# Reading a Nanobody Interface, One Change at a Time

The target is low molecular weight protein arginine phosphatase from a Syntrophomonadaceae bacterium; the sequence may be one domain of it.

Target sequence: MKKIVFICTGNTCRSPMAKGIMDNILREKYPLLKEQIEIETAGLMVFNGAPASAGAIRVMEEVGVDLLTHEAQMVSQEMLDSAEWILAMTKGHKDYLSEQFHQPQGLYTLYELVGEEKDILDPFGGEEEIYRECREELEGVIIRIIDVLNAEIK

Starting nanobody, numbered sequentially along the chain: QVQLAETGGGLVQPGGARTLSCAASESSLVSVIMGWYRQAPGKPRELVAEITVLGKTKYGDSLKGRFTISRDNAANTVNLQMNNLAPEDTALYYCNAEYSELGETTDYWGQGTQVTVSS

Structure prediction before any mutation:
Amino acid sequence: MKKIVFICTGNTCRSPMAKGIMDNILREKYPLLKEQIEIETAGLMVFNGAPASAGAIRVMEEVGVDLLTHEAQMVSQEMLDSAEWILAMTKGHKDYLSEQFHQPQGLYTLYELVGEEKDILDPFGGEEEIYRECREELEGVIIRIIDVLNAEIK
Amino acid sequence: QVQLAETGGGLVQPGGARTLSCAASESSLVSVIMGWYRQAPGKPRELVAEITVLGKTKYGDSLKGRFTISRDNAANTVNLQMNNLAPEDTALYYCNAEYSELGETTDYWGQGTQVTVSS
């Protein structure tokens, strides 16, 4: 069993959306890999127990993902130590994790795994279309990430 | 569409060392596995080494410890460091890159670079 942790700032937008997207793609197209992967999400600056943002809930509902039970949580050293891969939305998140935690292993930005230097921009406070654009960007990069991780596990 | 260019072959003394390099043509995609195979005259092609994006390696059964594979994902290159070379290592060395899309794989091959270990 390989654990993936998605990290964003508040754990209410990008990281719960990323988990939902990865779960959907694994279920639909990679059923054997899905059995080998466990996905968690966390944030760097979290109001514990906060729900996913309304924008994230709405755009993820469009693709059959229910975020209504999501509860935001703060990242911990124990969580990072147990993770095979720590996937940060931005370079700033990655740098913060490297500076504030003890020797995190398997730490990458999402785009770094596909050979690019790019951030997933925060949709927080935007209109619903900004959340939908974020979901579509996450869909595009996560399907490529799955192919990279599948080769790692085989 | 993807083209692989091997360099670093040539003549080497027994016990010597050599580094092979392979560059994949520019693409927005990174290959999920890159590697090296070799074929000596009259023998089947065999795996030398392969390496994933995140650095997981696999070596041919008799080559572990003498050969080291590495890759640079930003440059889309793979290198094979060969140490303590012997006449039995004489072969045509091929670069291989595997690309994956939605779990379906496509392999690309270079034209090969000759390594000859003198007696």

The structures and the verdicts on binding here are all computed, and no experiment stands behind them.

## 1. Ser100→Arg with Leu102→Phe

Are Ser100→Arg and Leu102→Phe, made together, tolerated without loss of predicted affinity? Both sit in CDR3 of the starting design, which is the first current lead. Ser100 packs on the target's Asp147. Leu102 packs on the target's Ile143, and its backbone hydrogen-bonds to Asp147.

No, predicted affinity falls a long way, and the starting design stays the current lead. The model can't settle on a placement for the changed loop, so there are no new contacts to read. Two larger side chains may simply be too much for this spot, but the pair can't say which one matters more.

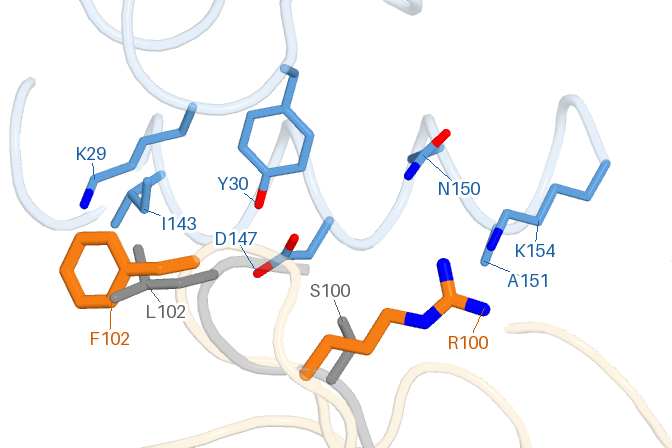
Close-up of Ser100→Arg and Leu102→Phe, with the old side chains in gray, the new ones in orange and the target's residues, including Lys29, Tyr30, Ile143 and Asp147, in blue. These views use one predicted model apiece and draw its polar contacts as dashes; some don't hold up in repeat predictions, and the text doesn't count them.

## 2. Glu101→Tyr

I'm worried Glu101→Tyr might wreck the predicted binding. Should I be? Glu101 is in CDR3, between the two positions just discussed, and makes only slight contact with the target's Asp147.

No, the change is predicted to improve binding, and it becomes the current lead. Tyr101 now packs on the target's Ile143. The likely reason is that a large aromatic ring can cover a greasy isoleucine in a way a charged glutamate can't.

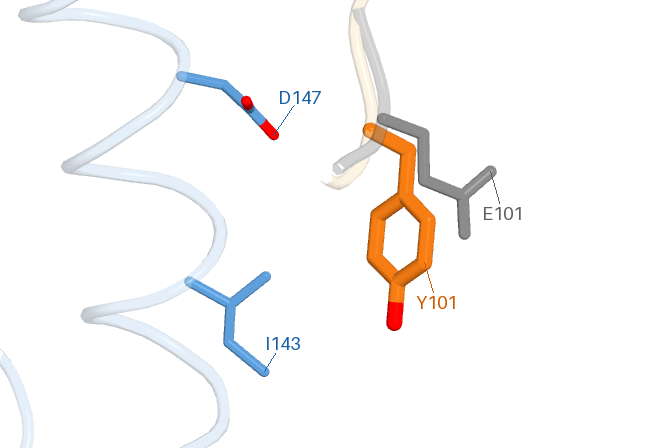
Close-up of Glu101→Tyr with the target's Ile143 and Asp147.

## 3. Leu54→Tyr

Is the Leu54→Tyr variant predicted to be worse at binding than the current lead? Leu54, in CDR2, nestles against the target's Trp85, Tyr108, Leu113 and Glu152.

Yes, it is predicted to be worse, so the current lead stands. Tyr54 keeps all of those neighbors, adds Val148, and gains hydrogen bonds to Trp85 and Glu152. But the whole binder shifts: Val30 loses its packing on Val114, Val32 its packing on Asp147, and Thr52 its hydrogen bond to Glu152. Perhaps the bulkier ring fits only if the binder moves, at a cost elsewhere.

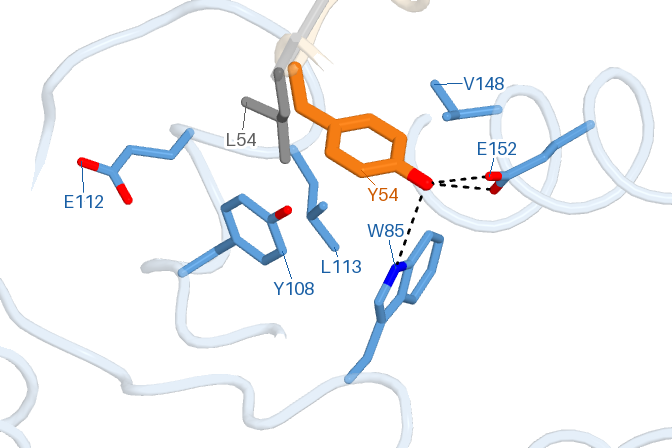
Close-up of Leu54→Tyr, with the old binder laid onto the new pose, beside the target's Trp85, Tyr108, Leu113, Val148 and Glu152.

## 4. Leu54→Trp with Ser100→Asp

Explain whether the variant with Leu54→Trp and Ser100→Asp is predicted to gain or lose affinity for the target compared with the current lead. Leu54 has the same four target neighbors as before. Ser100 in CDR3 both packs on and hydrogen-bonds to the target's Asp147.

It loses affinity, by a wide margin in the prediction, and is dropped. Again the model finds no dependable placement, so the contacts can't explain the result. One suspicion is that Asp100 sets a negative charge against the target's own negative Asp147, though the oversized Trp54 can't be ruled out.

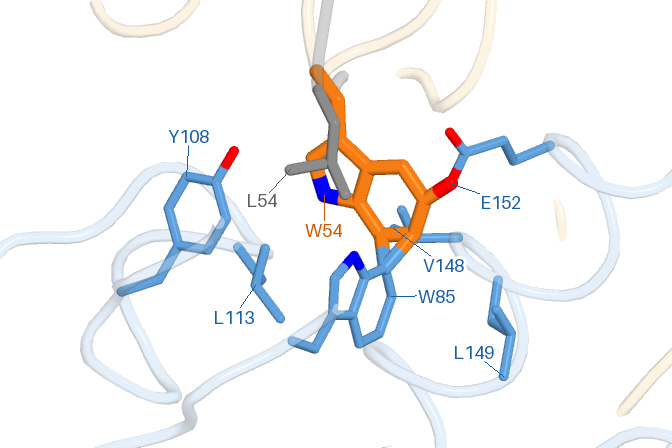
Close-up of Leu54→Trp with the target's Trp85, Tyr108, Leu113, Val148, Leu149 and Glu152.

## 5. Tyr101→Thr

True or false: compared with the current lead, Tyr101→Thr changes predicted binding very little. Tyr101 is the CDR3 residue that came in with candidate 2, and it packs on the target's Ile143.

False; binding is predicted to deteriorate, and Tyr101 stays. Thr101 loses Ile143 and has only a glancing contact with Asp147. Threonine is probably too small to replace the ring's packing.

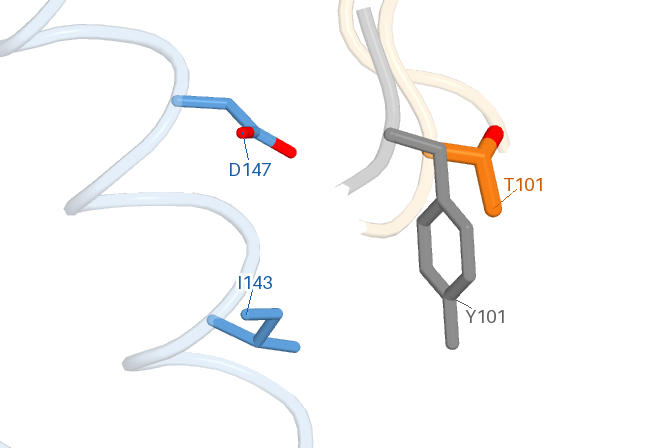
Close-up of Tyr101→Thr with the target's Ile143 and Asp147.

## 6. Leu54→Met with Ser100→Ala

Any predicted binding penalty from Leu54→Met and Ser100→Ala together? Leu54 fills the CDR2 contact with Trp85, Tyr108, Leu113 and Glu152. Ser100 packs on and hydrogen-bonds to Asp147.

None; the prediction shows a bonus, and this pair becomes the current lead. Met54 keeps its old neighbors and adds the target's Leu149, while Val53 picks up Leu113. Ala100 gives up the hydrogen bond but still packs on Asp147. Methionine's long, flexible side chain may reach more of the greasy surface, though the pair doesn't separate the two effects.

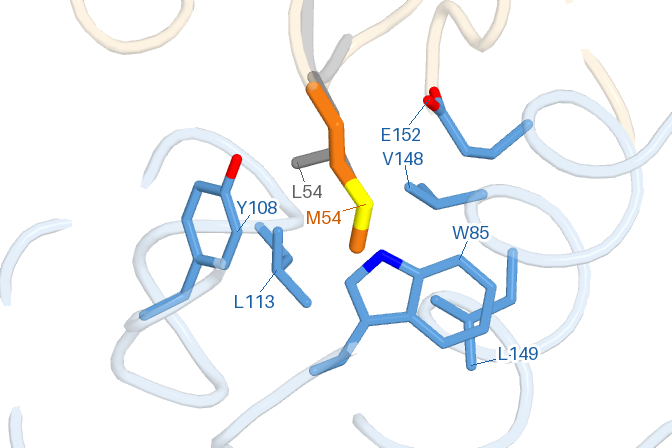
Close-up of Leu54→Met with the target's Trp85, Tyr108, Leu113, Val148, Leu149 and Glu152.

## 7. Ile33→Thr with Tyr101→Ile

Are Ile33→Thr and Tyr101→Ile tolerated together without loss of predicted affinity? Ile33, in CDR1, packs on the target's Ala151. Tyr101 packs on Ile143.

No, predicted affinity drops heavily, and the current lead is kept. Thr33 only grazes Ala151, and Ile101 only grazes Asp147. A new backbone hydrogen bond from Ser28 to Arg144 doesn't make up for this. The likely cause is lost packing at two places at once, with the shares unknown.

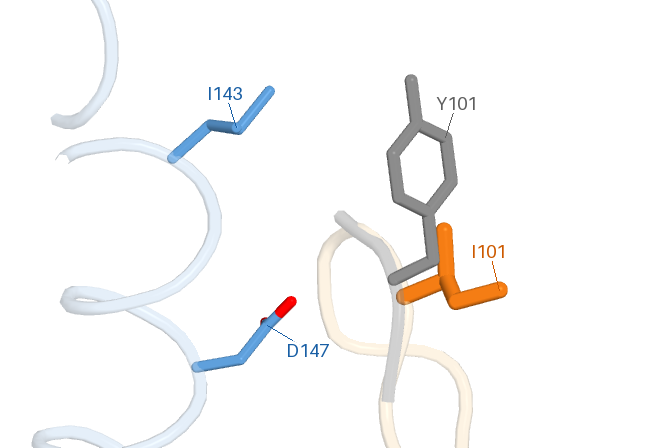
Close-up of Tyr101→Ile with the target's Ile143 and Asp147.

## 8. Met54→Phe with Leu102→His

I'm worried Met54→Phe and Leu102→His might wreck the predicted binding. Should I be? Met54 packs on Trp85, Tyr108, Leu113, Leu149 and Glu152. Leu102 packs on Ile143, with its backbone hydrogen-bonded to Asp147.

Yes, binding is predicted to be far worse, and neither change is carried forward. Yet Phe54 keeps every neighbor and adds Val148, and His102 keeps both of its contacts. The contacts don't explain so large a drop, and the pair doesn't show which change is to blame.

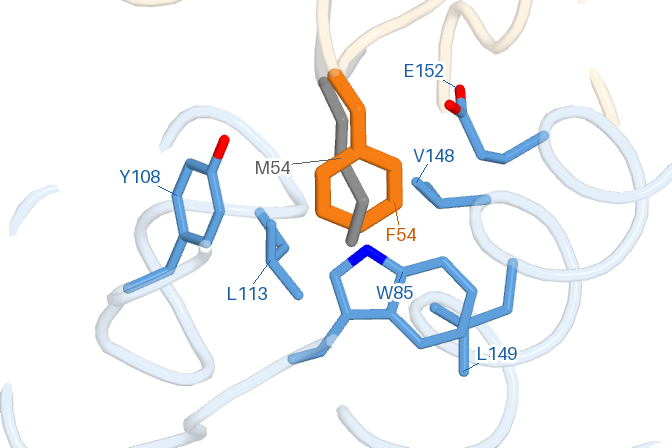
Close-up of Met54→Phe with the target's Trp85, Tyr108, Leu113, Val148, Leu149 and Glu152.

## 9. Val32→Gly with Gly103→Asn

Is the variant with Val32→Gly and Gly103→Asn predicted to be worse at binding than the current lead? Val32, in CDR1, packs on the target's Asp147, Val148 and Ala151. Gly103, in CDR3, has backbone hydrogen bonds to Tyr30 and Asp147.

Yes, much worse by prediction, so the current lead remains. Gly32 has no lasting contact with the target, and Val53 loses Leu113. Asn103 keeps both backbone hydrogen bonds and even packs on Tyr30. That points toward the missing valine side chain as the larger problem, without proving it.

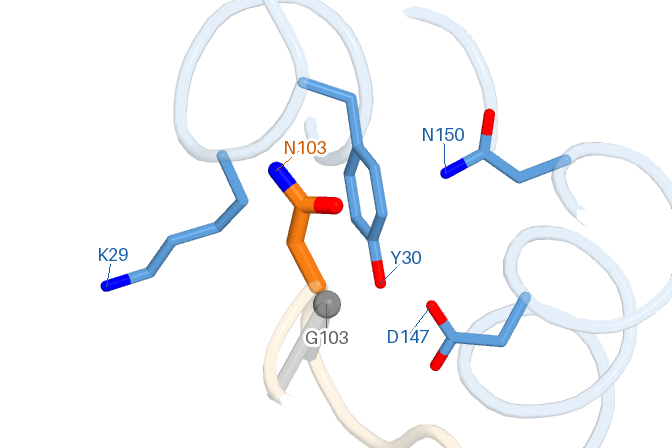
Close-up of Gly103→Asn with the target's Lys29, Tyr30, Asp147 and Asn150.

## 10. Ser28→Gly with Gly103→Tyr

Explain whether the variant with Ser28→Gly and Gly103→Tyr is predicted to gain or lose affinity compared with the current lead. Ser28, in CDR1, makes slight contact with the target's Arg144. Gly103 holds Tyr30 and Asp147 through its backbone.

It loses a great deal of predicted affinity and is set aside. Gly28 gains a backbone hydrogen bond to Arg144, and Met54 gains one to Tyr108. Tyr103, however, loses both of the glycine's hydrogen bonds, and its side chain instead packs on Lys29 and hydrogen-bonds to that residue's backbone. A bulky side chain here probably keeps the loop from its close approach.

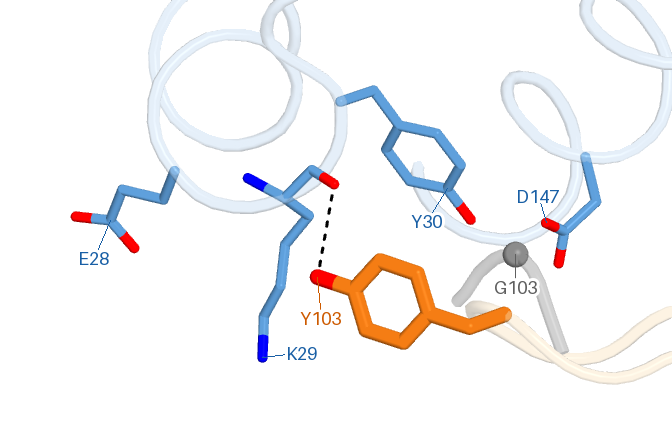
Close-up of Gly103→Tyr with the target's Glu28, Lys29, Tyr30 and Asp147.

## 11. Leu102→Asp

True or false: compared with the current lead, Leu102→Asp changes predicted binding very little. Leu102 packs on the target's Ile143, and its backbone hydrogen-bonds to Asp147.

False; binding is predicted to deteriorate sharply, and Leu102 stays. Asp102 keeps those contacts and adds a salt bridge with Lys29, which looks attractive on paper. The likely catch is that it also brings a negative charge close to the target's negative Asp147.

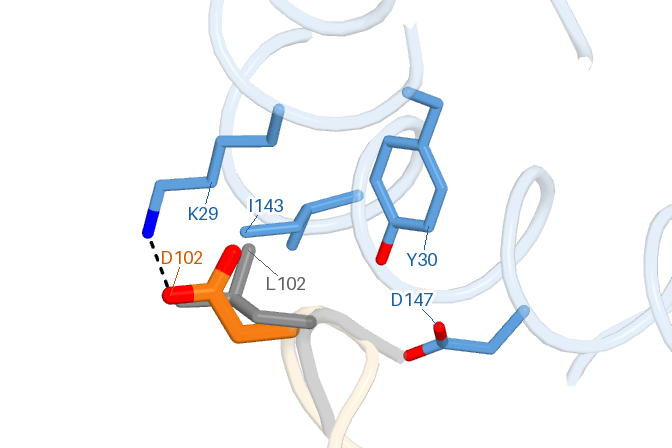
Close-up of Leu102→Asp with the target's Lys29, Tyr30, Ile143 and Asp147.

## 12. Leu29→Tyr with Val30→Ile

Any predicted binding penalty from Leu29→Tyr and Val30→Ile? Both are in CDR1. Leu29 has no steady contact with the target, while Val30 packs on Val114, Arg144 and Val148.

None; predicted binding improves, and the pair becomes the current lead. Tyr29 now packs on Arg144, while Ile30 narrows its contact to Val114. A tyrosine ring can lie favorably against an arginine, which may be the gain, but the two changes arrive together.

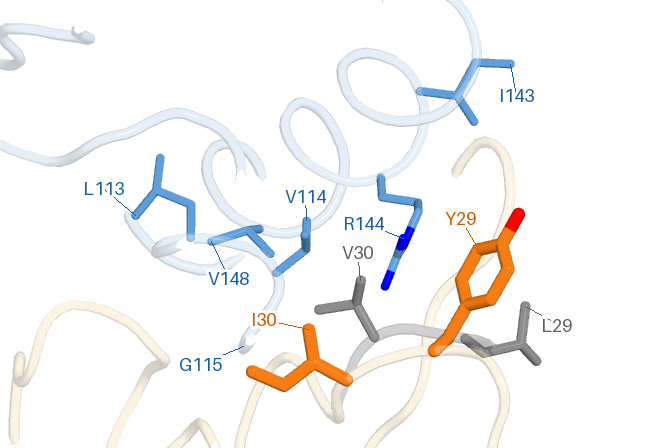
Close-up of Val30→Ile and Leu29→Tyr with target residues including Leu113, Val114, Ile143, Arg144 and Val148.

## 13. Ile30→Gly

Is Ile30→Gly tolerated without loss of predicted affinity? Ile30, newly placed in CDR1, packs on the target's Val114.

No, some affinity is predicted to be lost, and Ile30 is kept. Gly30 leaves Val114 uncovered and merely brushes Arg144. With no side chain, glycine has nothing greasy to offer the valine.

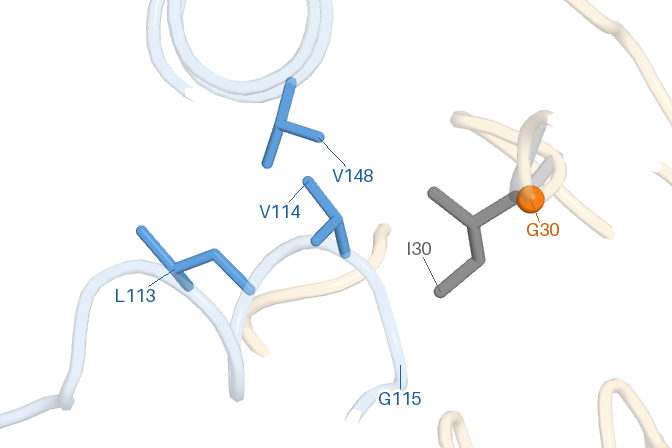
Close-up of Ile30→Gly with the target's Leu113, Val114, Gly115 and Val148.

## 14. Thr52→Ile

I'm worried Thr52→Ile might wreck the predicted binding. Should I be? Thr52, in CDR2, packs on the target's Glu152 and hydrogen-bonds to it.

Yes, binding is predicted to be far worse, and the current lead holds. Ile52 still packs on Glu152, and Met54 gains Val148, but the hydrogen bond is gone. Isoleucine has no polar group to satisfy the charged glutamate, which is the likeliest reason.

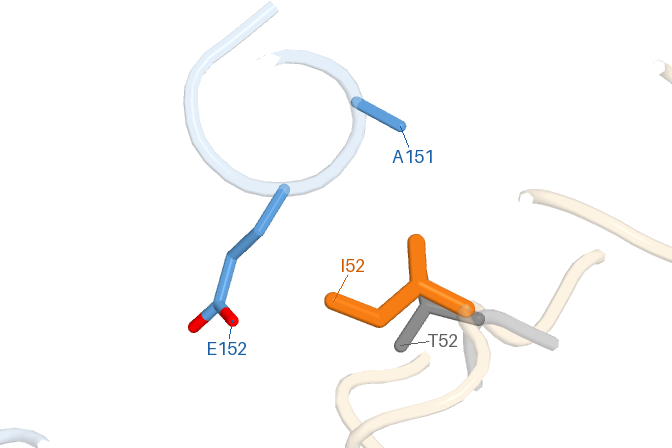
Close-up of Thr52→Ile with the target's Ala151 and Glu152.

## 15. Tyr101→Pro

Is the Tyr101→Pro variant predicted to be worse at binding than the current lead? In this lead, Tyr101 touches Ile143 and Asp147 only lightly.

Yes, worse, so the change is not kept. Pro101 just grazes Asp147. Nearby, Ile33 loses Ala151, Ala100 loses Asp147, and the backbone of Leu102 loses a hydrogen bond to Tyr30; Val53 gains a backbone hydrogen bond to Glu152. Proline's rigid ring may disturb the shape of the loop.

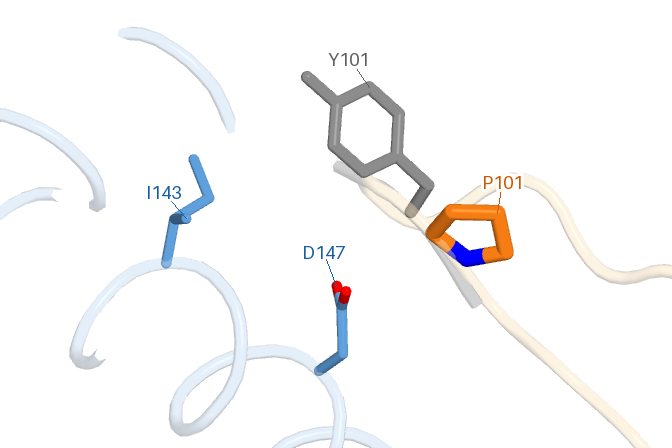
Close-up of Tyr101→Pro with the target's Ile143 and Asp147.

## The overall best

Candidate 12 finishes as the best design, predicted to bind far better than the start. It carries Leu29→Tyr, Val30→Ile, Leu54→Met, Ser100→Ala and Glu101→Tyr.

Final nanobody: QVQLAETGGGLVQPGGARTLSCAASESSYISVIMGWYRQAPGKPRELVAEITVMGKTKYGDSLKGRFTISRDNAANTVNLQMNNLAPEDTALYYCNAEYAYLGETTDYWGQGTQVTVSS

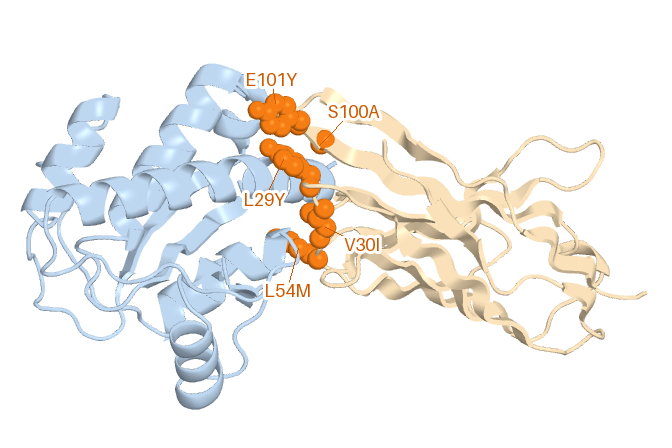
The whole final complex, with the target in pale blue, the binder in pale orange and the side chains that differ from the start as orange spheres.

## What this target wants from a binder

The predictions favor a flexible, greasy side chain at position 54, against Trp85, Tyr108, Leu113 and Leu149. Methionine and leucine serve there; tyrosine alone is worse, and tryptophan and phenylalanine appear only in losing pairs. Beside it, position 52 wants threonine's hydrogen bond to Glu152.

In CDR1, the predictions favor greasy side chains at 30, 32 and 33, facing Val114, Val148 and Ala151. The evidence is firmest at 30, since the losses at 32 and 33 come in pairs. Tyrosine at 29 looks useful against Arg144, though it was never tested alone.

In CDR3, position 101 favors tyrosine over glutamate, threonine and proline. Position 102 favors leucine, and aspartate there is costly despite its salt bridge. Position 100 seems to want something small, such as alanine or serine, and 103 seems to want glycine, whose backbone holds Tyr30 and Asp147; the evidence against larger residues at both comes from pairs.

Above all, avoid placing negative charge near Asp147, trading away the hydrogen bond to Glu152, or counting a new contact as a gain before checking what it displaces.